# Mutating a minibinder against a MarR-type domain

A tryptophan, set in a helix among nonpolar and hydrogen-bonding neighbors, was the landmark of this site on an HTH marR-type domain-containing protein from Actinomycetes. The binder was a helical miniprotein of 63 residues.

Target sequence: MTTTPTVNPQIIGQAENAHKPLMARVLAPTGLTFHQWVTLNLTAANGGTVERELLVGRLTGALKIDDSAALQAITGLIDSALLEAQPATVELTDAGQARYREIRASIDEVMARVYRDIPAEDLAAAGRVLTLITARLNAEAAA

Starting binder: MTFVEALSEFAKEYNRAAGRGASKAELRRMIRRFRRENAELFKDLDMTEDELMDVTEYYNIGY

Here is the predicted structure of the unmutated complex.
């Protein structure tokens, strides 16, 4: 009876897995690990300065890694001079911001090609639906 | 403006406030304001405050 695709765990998982090789391609020339990219991205999303404890908590929660792995990603970016440690916060350096913008632009370029020529209303509906499904899945997992 | 476009912009404000140490109560007030100011976008969307806080908190993590 379904003459059109339905949203389900299989198609969601397939779409997510299909993004992974493209992300790996974007990151390969940068020398950053995926965890380091997520760390850089989170710091930028917080306006370029973030409380250290919050950043660690966001990394462990988002990536399902432990504190040690989160600290390794942060330390790697500090060692590369992309982040700078302050007493209570971690900050993007000028080099970190430039690297963030460069990687962000590369990701956006790839995804613009992938998502091209899809009706805007379909993308809007999909985004709305996936946000609701995500929220419900998270609530179910916490119960 | 689509729901996701509005959420994307709101998530920047929300996570910046969280990063500077905003209390849970302040963050929840931001959620209520966002829902109220964008009520049309939530018209047919059955999502609790807690559910909205959760998806907002982790927006833009991996890509």
């Amino acid at each position: 009876m379904t003459t059109t695709p339905t949203v389900n765990p299989q198609i969601i998982g397939q779409a997510e897995n299909a993004h992974k090789p493209l992300m790996a391609r974007v990151l390969a020339p940068t020398g950053l690990t995926f965890h380091q990219w997520v760390t850089l991205n989170l710091t930028a999303a917080n306006g370029g300065t973030v409380e250290r404890e919050l950043l660690v908590g966001r990394l462990t929660g988002a990536l399902k890694i432990d504190d040690s792995a989160a600290l390794q990603a942060i330390t790697g970016l500090i060692d590369s001079a992309l982040l700078e440690a302050q007493p209570a916060t971690v900050e993007l350096t000028d080099a970190g911001q430039a690297r963030y913008r460069e990687i962000r632009a590369s990701i956006d370029e790839v995804m613009a090609r992938v998502y091209r020529d899809i009706p805007a209303e379909d993308l809007a509906a999909a985004g709305r639906v996936l946000t609701l499904i995500t929220a419900r899945l998270n609530a179910e997992a916490a119960a | 403006m689509t729901f996701v476009e509005a959420l994307s912009e709101f998530a920047k404000e929300y996570n910046r406030a969280a990063g500077r140490g905003a209390s849970k109560a302040e963050l929840r007030r931001m959620i209520r304001r966002f829902r109220r100011e964008n009520a049309e976008l939530f018209k047919d969307l059955d999502m609790t405050e807690d559910e909205l806080m959760d998806v907002t908190e982790y927006y833009n993590i991996g890509y």

The structures and binding effects described here all came from computation, not experiment. Each step mutated the binder and compared the result with the parent sequence, the best design up to that point. Only improvements were carried forward.

## Step 1: Glutamate 51 to glutamine

Changing glutamate 51 to glutamine left predicted affinity about the same. Both side chains lay against target Ala135 and Ala139 from the binder's third helix, suggesting that the charge contributed little beside these small nonpolar residues.

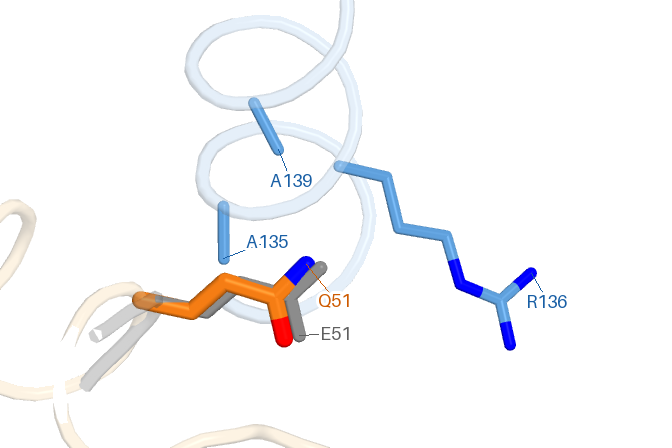
Glutamate 51 to glutamine near target Ala135, Arg136 and Ala139, with the old side chain gray, the new one orange and target residues blue. Throughout, dashed lines are the polar contacts of just the one model drawn; the discussion ignores those that don't recur across predictions.

## Step 2: Arginine 16 to lysine, glutamate 51 to serine

Mutating arginine 16 to lysine and glutamate 51 to serine had little effect on predicted binding. In the first helix, Lys16 only grazed target Ala45, Asn46 and Gly47, as arginine had. The short Ser51 lost target Ala139 and scarcely reached Ala135, at no evident cost.

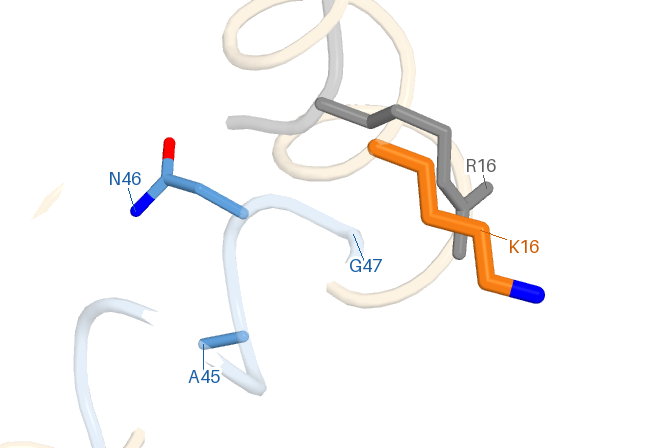
Arginine 16 to lysine beside target Ala45, Asn46 and Gly47.

## Step 3: Glutamate 57 to glutamine

With glutamate 57 to glutamine, predicted affinity held steady. This third-helix residue exchanged its salt bridge to target Arg58 for hydrogen bonding, which apparently served as well.

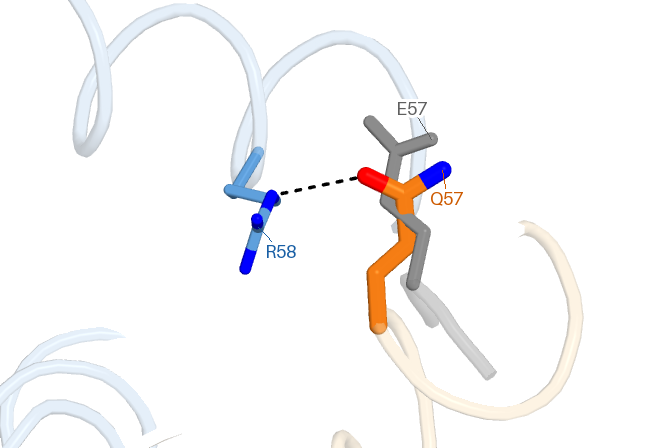
Glutamate 57 to glutamine beside target Arg58.

## Step 4: Isoleucine 61 to tyrosine

Isoleucine 61 to tyrosine, in the C-terminal tail, was predicted to be neutral. Tyrosine kept target Ala62 and reached Val38, but gave up packing against Leu42 and a backbone hydrogen bond to Asn41. Elsewhere, the backbone of binder Gly19 bonded to target Asn46. Gains and losses may have canceled.

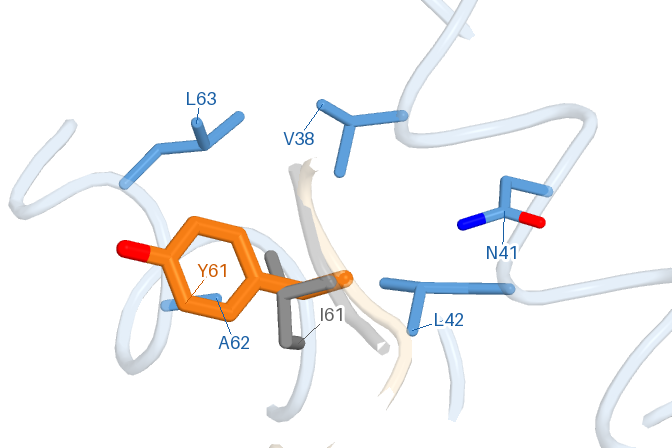
Isoleucine 61 to tyrosine among target Val38, Asn41, Leu42 and Ala62.

## Step 5: Threonine 2 to serine, alanine 18 to tyrosine

Combining threonine 2 to serine with alanine 18 to tyrosine barely moved predicted affinity. Ser2 loosened the N-terminal contact with target Ala124. Tyr18 reached from the first helix to target Leu54 and Arg58, but binder Glu57 lost its hold on that arginine, perhaps offsetting the new packing.

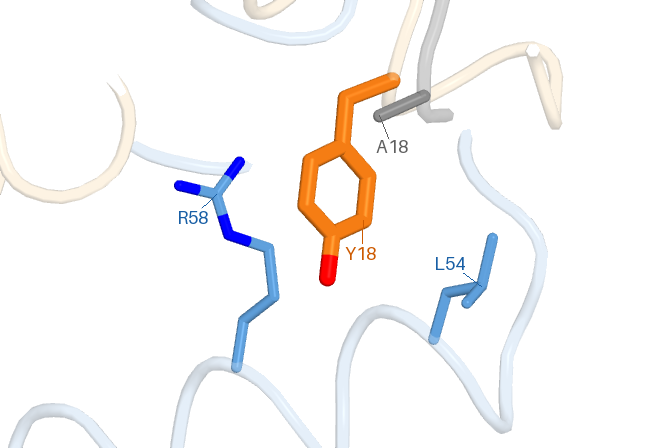
Alanine 18 to tyrosine beside target Leu54 and Arg58.

## Step 6: Glycine 62 to leucine

Glycine 62 to leucine was predicted to improve binding, and this design became the parent sequence. The tail kept its backbone hydrogen bond to target Trp37, while leucine added packing against Phe34. Covering an aromatic surface that glycine had no side chain to reach plausibly explained the gain. Binder Gly19 and Lys43 also formed backbone hydrogen bonds to target Asn46 and Arg128, respectively.

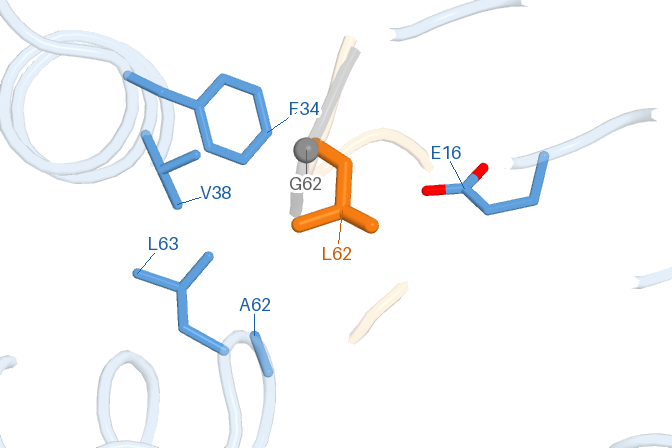
Glycine 62 to leucine near target Phe34, Val38 and Ala62.

## Step 7: Glycine 19 to lysine, glutamate 51 to aspartate

When glycine 19 to lysine was paired with glutamate 51 to aspartate, predicted affinity decreased sharply. Lys19, in the first helix, met target Asn46 and Thr49 and bonded to the Asn46 backbone. The shorter Asp51 lost target Ala139, and binder Met47 came away from target Leu132 and Ala135. That lost nonpolar packing may have mattered, but either mutation could have been responsible.

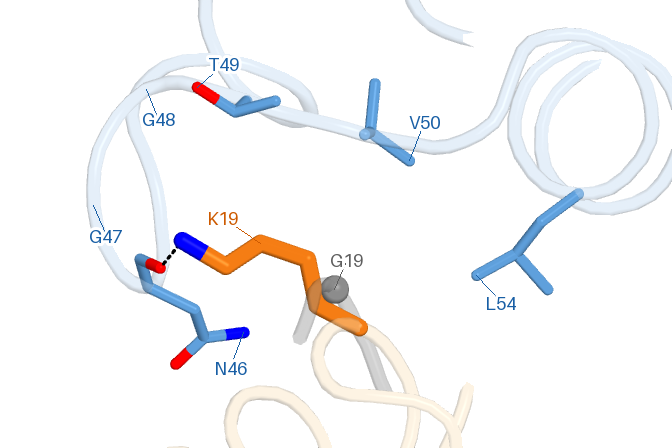
Glycine 19 to lysine near target Asn46, Thr49 and Val50.

## Step 8: Aspartate 54 to serine

Aspartate 54 to serine made no appreciable difference to predicted binding. In this parent, the third-helix aspartate only brushed target Asn138. Serine rested against it and formed a hydrogen bond, yet the closer contact brought no clear benefit.

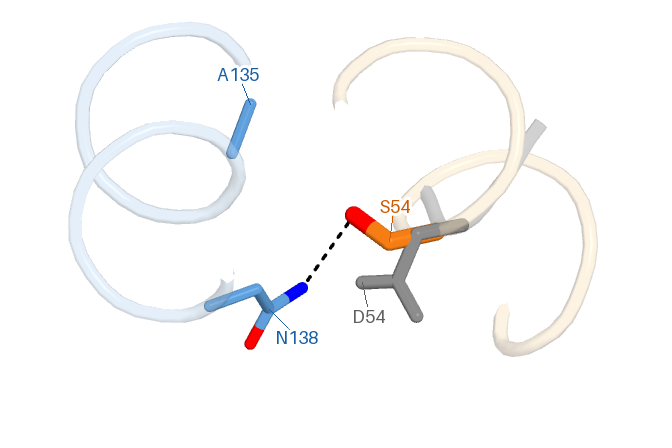
Aspartate 54 to serine beside target Ala135 and Asn138.

## Step 9: Asparagine 15 to glutamine

Lengthening asparagine 15 to glutamine was predicted to impair binding. Asparagine had hydrogen-bonded from the first helix to target Arg58, whereas glutamine merely skimmed Ala45, Asn46 and Arg58. Binder Gly19 also lost its bond to target Asn46. The extra methylene probably carried the amide out of position.

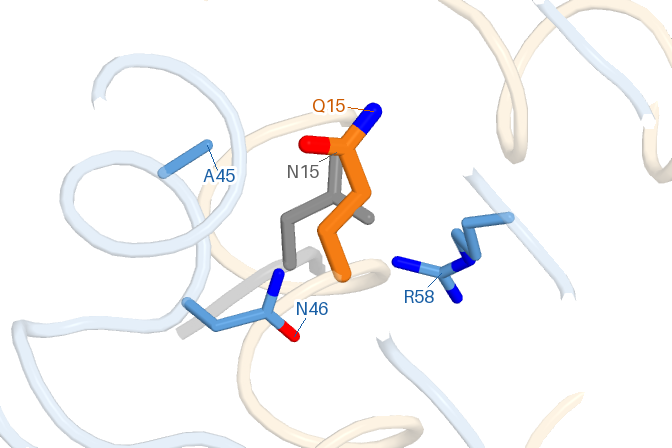
Asparagine 15 to glutamine near target Ala45, Asn46 and Arg58.

## Step 10: Glutamate 51 to methionine, isoleucine 61 to serine

With glutamate 51 to methionine and isoleucine 61 to serine, predicted affinity increased, and both entered the parent sequence. Met51 lay against target Ala135 and Arg136, leaving Ala139; its flexible nonpolar chain may have suited the alanine and the arginine's aliphatic stem. Ser61 retained target Leu42 and the backbone bond to Asn41 but lost Ala62. The gain came despite lost contacts at binder Gly19, Met47 and Asn60, and could not be assigned to either mutation.

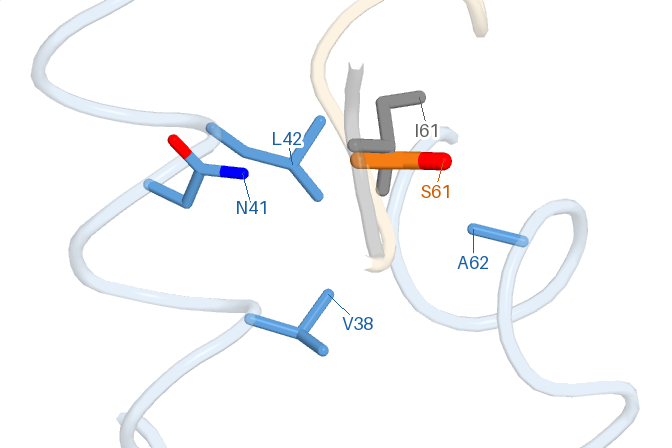
Isoleucine 61 to serine among target Val38, Asn41, Leu42 and Ala62.

## Step 11: Leucine 7 to serine, glycine 19 to glutamine

Leucine 7 to serine together with glycine 19 to glutamine decreased predicted affinity. Ser7 lost a faint contact with target Thr131, while Gln19 packed against target Asn46 and Val50 and bonded to the backbone of Thr49 and Glu51. This richer set of contacts did not explain the decline. Losing leucine may have destabilized the first helix, or position 19 may have favored glycine's backbone freedom.

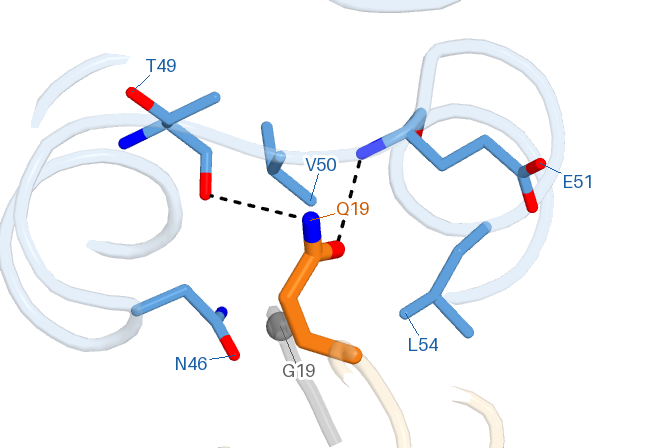
Glycine 19 to glutamine near target Asn46, Thr49, Val50 and Glu51.

## Step 12: Leucine 41 to methionine, tyrosine 63 to leucine

Mutating leucine 41 to methionine and tyrosine 63 to leucine was predicted to impair binding severely. Met41, in the second helix, lost only a marginal contact with target Arg128. The terminal Leu63 kept target His19, Met23 and the backbone bond to Arg104, but lost both packing and hydrogen bonding with Glu16. Removal of tyrosine's ring and hydroxyl was the likelier cause, though it was not tested alone.

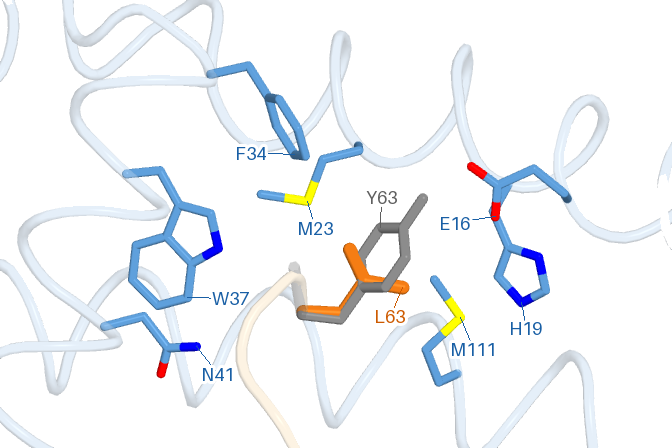
Tyrosine 63 to leucine among target Glu16, His19 and Met23.

## Step 13: Arginine 16 to asparagine, glutamate 57 to aspartate

Predicted affinity was essentially unchanged by arginine 16 to asparagine with glutamate 57 to aspartate. Asn16 stayed at the fringe of target Ala45, Asn46 and Gly47. Asp57, although shorter, preserved the salt bridge, packing and backbone bond with target Arg58.

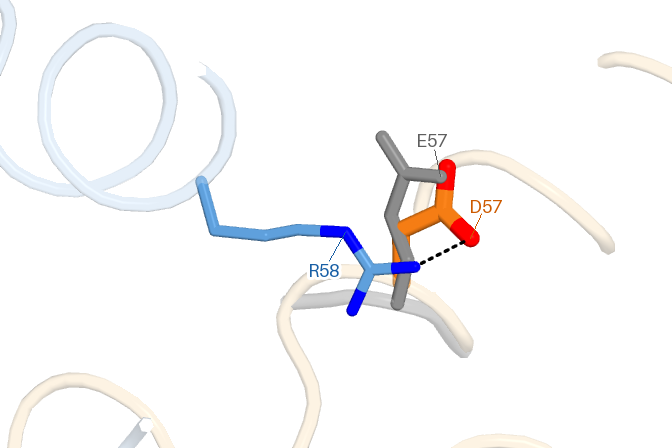
Glutamate 57 to aspartate beside target Arg58.

## Step 14: Methionine 51 to isoleucine, asparagine 60 to serine

After methionine 51 to isoleucine and asparagine 60 to serine, predicted affinity decreased steeply. Ile51 kept target Ala135 but traded Arg136 for Asn138 and Ala139. In the tail, Ser60 exchanged packing against target Ala45 for a backbone bond to Asn41. Binder Asp54 and Glu57 loosened their contacts with target Asn138 and Arg58, respectively. The branched isoleucine may have shifted the third helix, although serine's share remained unknown.

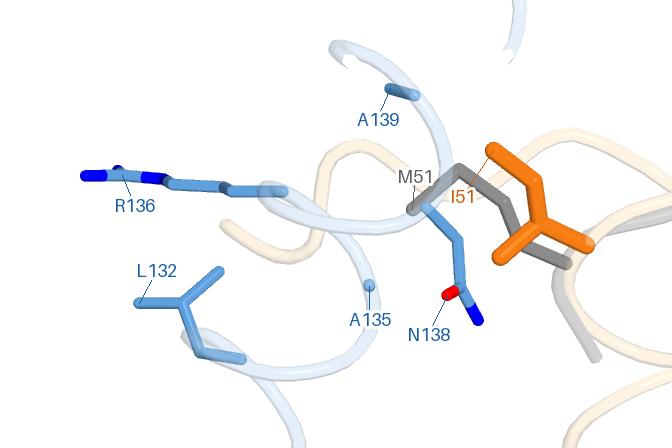
Methionine 51 to isoleucine near target Ala135, Arg136, Asn138 and Ala139.

## Step 15: Aspartate 54 to serine, tyrosine 58 to glutamine

Aspartate 54 to serine with tyrosine 58 to glutamine increased predicted affinity, giving a new parent sequence. Ser54 preserved the packing and hydrogen bond that aspartate made with target Asn138 in the preceding parent. Gln58, a helical turn away, abandoned tyrosine's packing against target Arg58, Gly61 and Ala62 and also bonded to Asn138, pairing amide with amide. Binder Asn60 regained its backbone bond to target Asn41. Serine alone had been neutral in step 8, which pointed toward glutamine or the combination, though the parent had changed since.

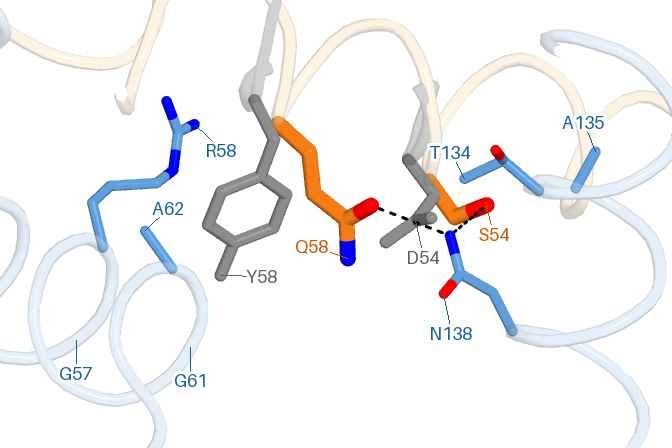
Tyrosine 58 to glutamine and aspartate 54 to serine near target Arg58, Gly61, Ala62 and Asn138.

## Step 16: Arginine 16 to threonine

Arginine 16 to threonine was predicted to leave binding much as it was. Threonine settled against target Gly47, but this position at the edge of the interface again seemed indifferent to its side chain.

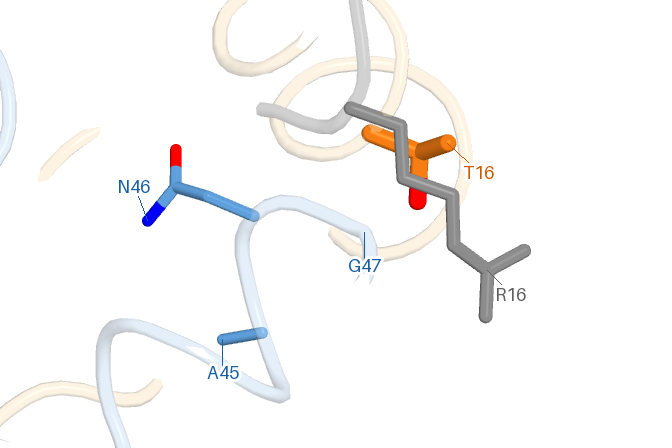
Arginine 16 to threonine beside target Ala45, Asn46 and Gly47.

## Step 17: Phenylalanine 3 to tyrosine, aspartate 46 to asparagine

Phenylalanine 3 to tyrosine plus aspartate 46 to asparagine was predicted to impair binding. Tyr3 kept the first helix against target Arg128 and Thr131. Asn46, in a binder loop, lost faint contacts with target Leu132 and Arg136, and neighboring Leu45 came off Leu132. Either the added hydroxyl or the removed charge could have disturbed this patch.

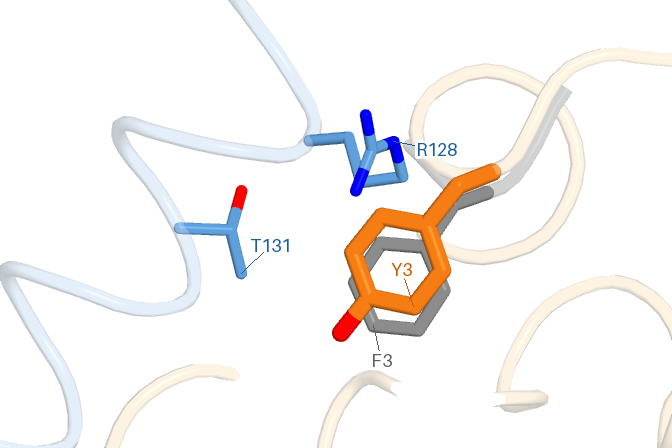
Phenylalanine 3 to tyrosine beside target Arg128 and Thr131.

## What the predictions favored

The best design came from step 15 and carried Met51, Ser54, Gln58, Ser61 and Leu62. Its interface was modeled with confidence, and its predicted binding was far better than at the start.

Final binder: MTFVEALSEFAKEYNRAAGRGASKAELRRMIRRFRRENAELFKDLDMTEDMLMSVTEQYNSLY

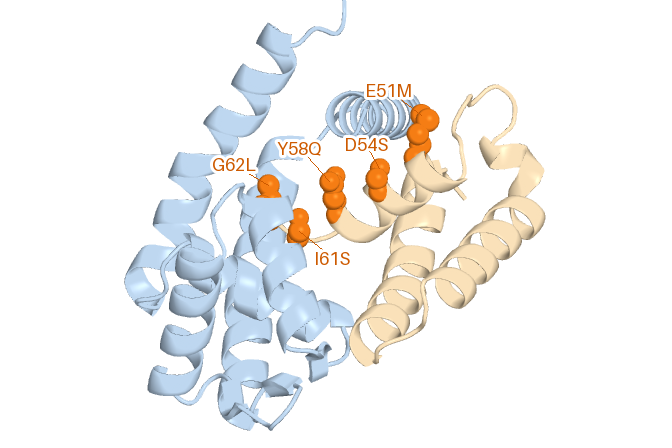
The final complex, with the target pale blue, the binder pale orange and side chains that differ from the start as orange spheres.

In the binder's tail, the predictions favored nonpolar Leu62 against target Phe34, and Tyr63 packing against His19 and Met23 while bonding to Glu16. Backbone hydrogen bonds tied binder residues 60 to 63 to target Asn41, Trp37 and Arg104.

Along the target helix from Ala124 to Ala139, the favored design placed nonpolar Phe3, Val4, Leu45, Met47, Met51 and Val55, with neutral polar Ser54 and Gln58 facing target Asn138. Target Arg58 was best met by the short amide of binder Asn15. Binder position 57 needed no charge, and position 16 tolerated varied polar side chains.

The predictions argued against lengthening binder Asn15. With less certainty, because the mutations came in pairs, they also disfavored replacing binder Gly19 or Tyr63, putting aspartate or isoleucine at position 51, and loosening the packing around target Leu132.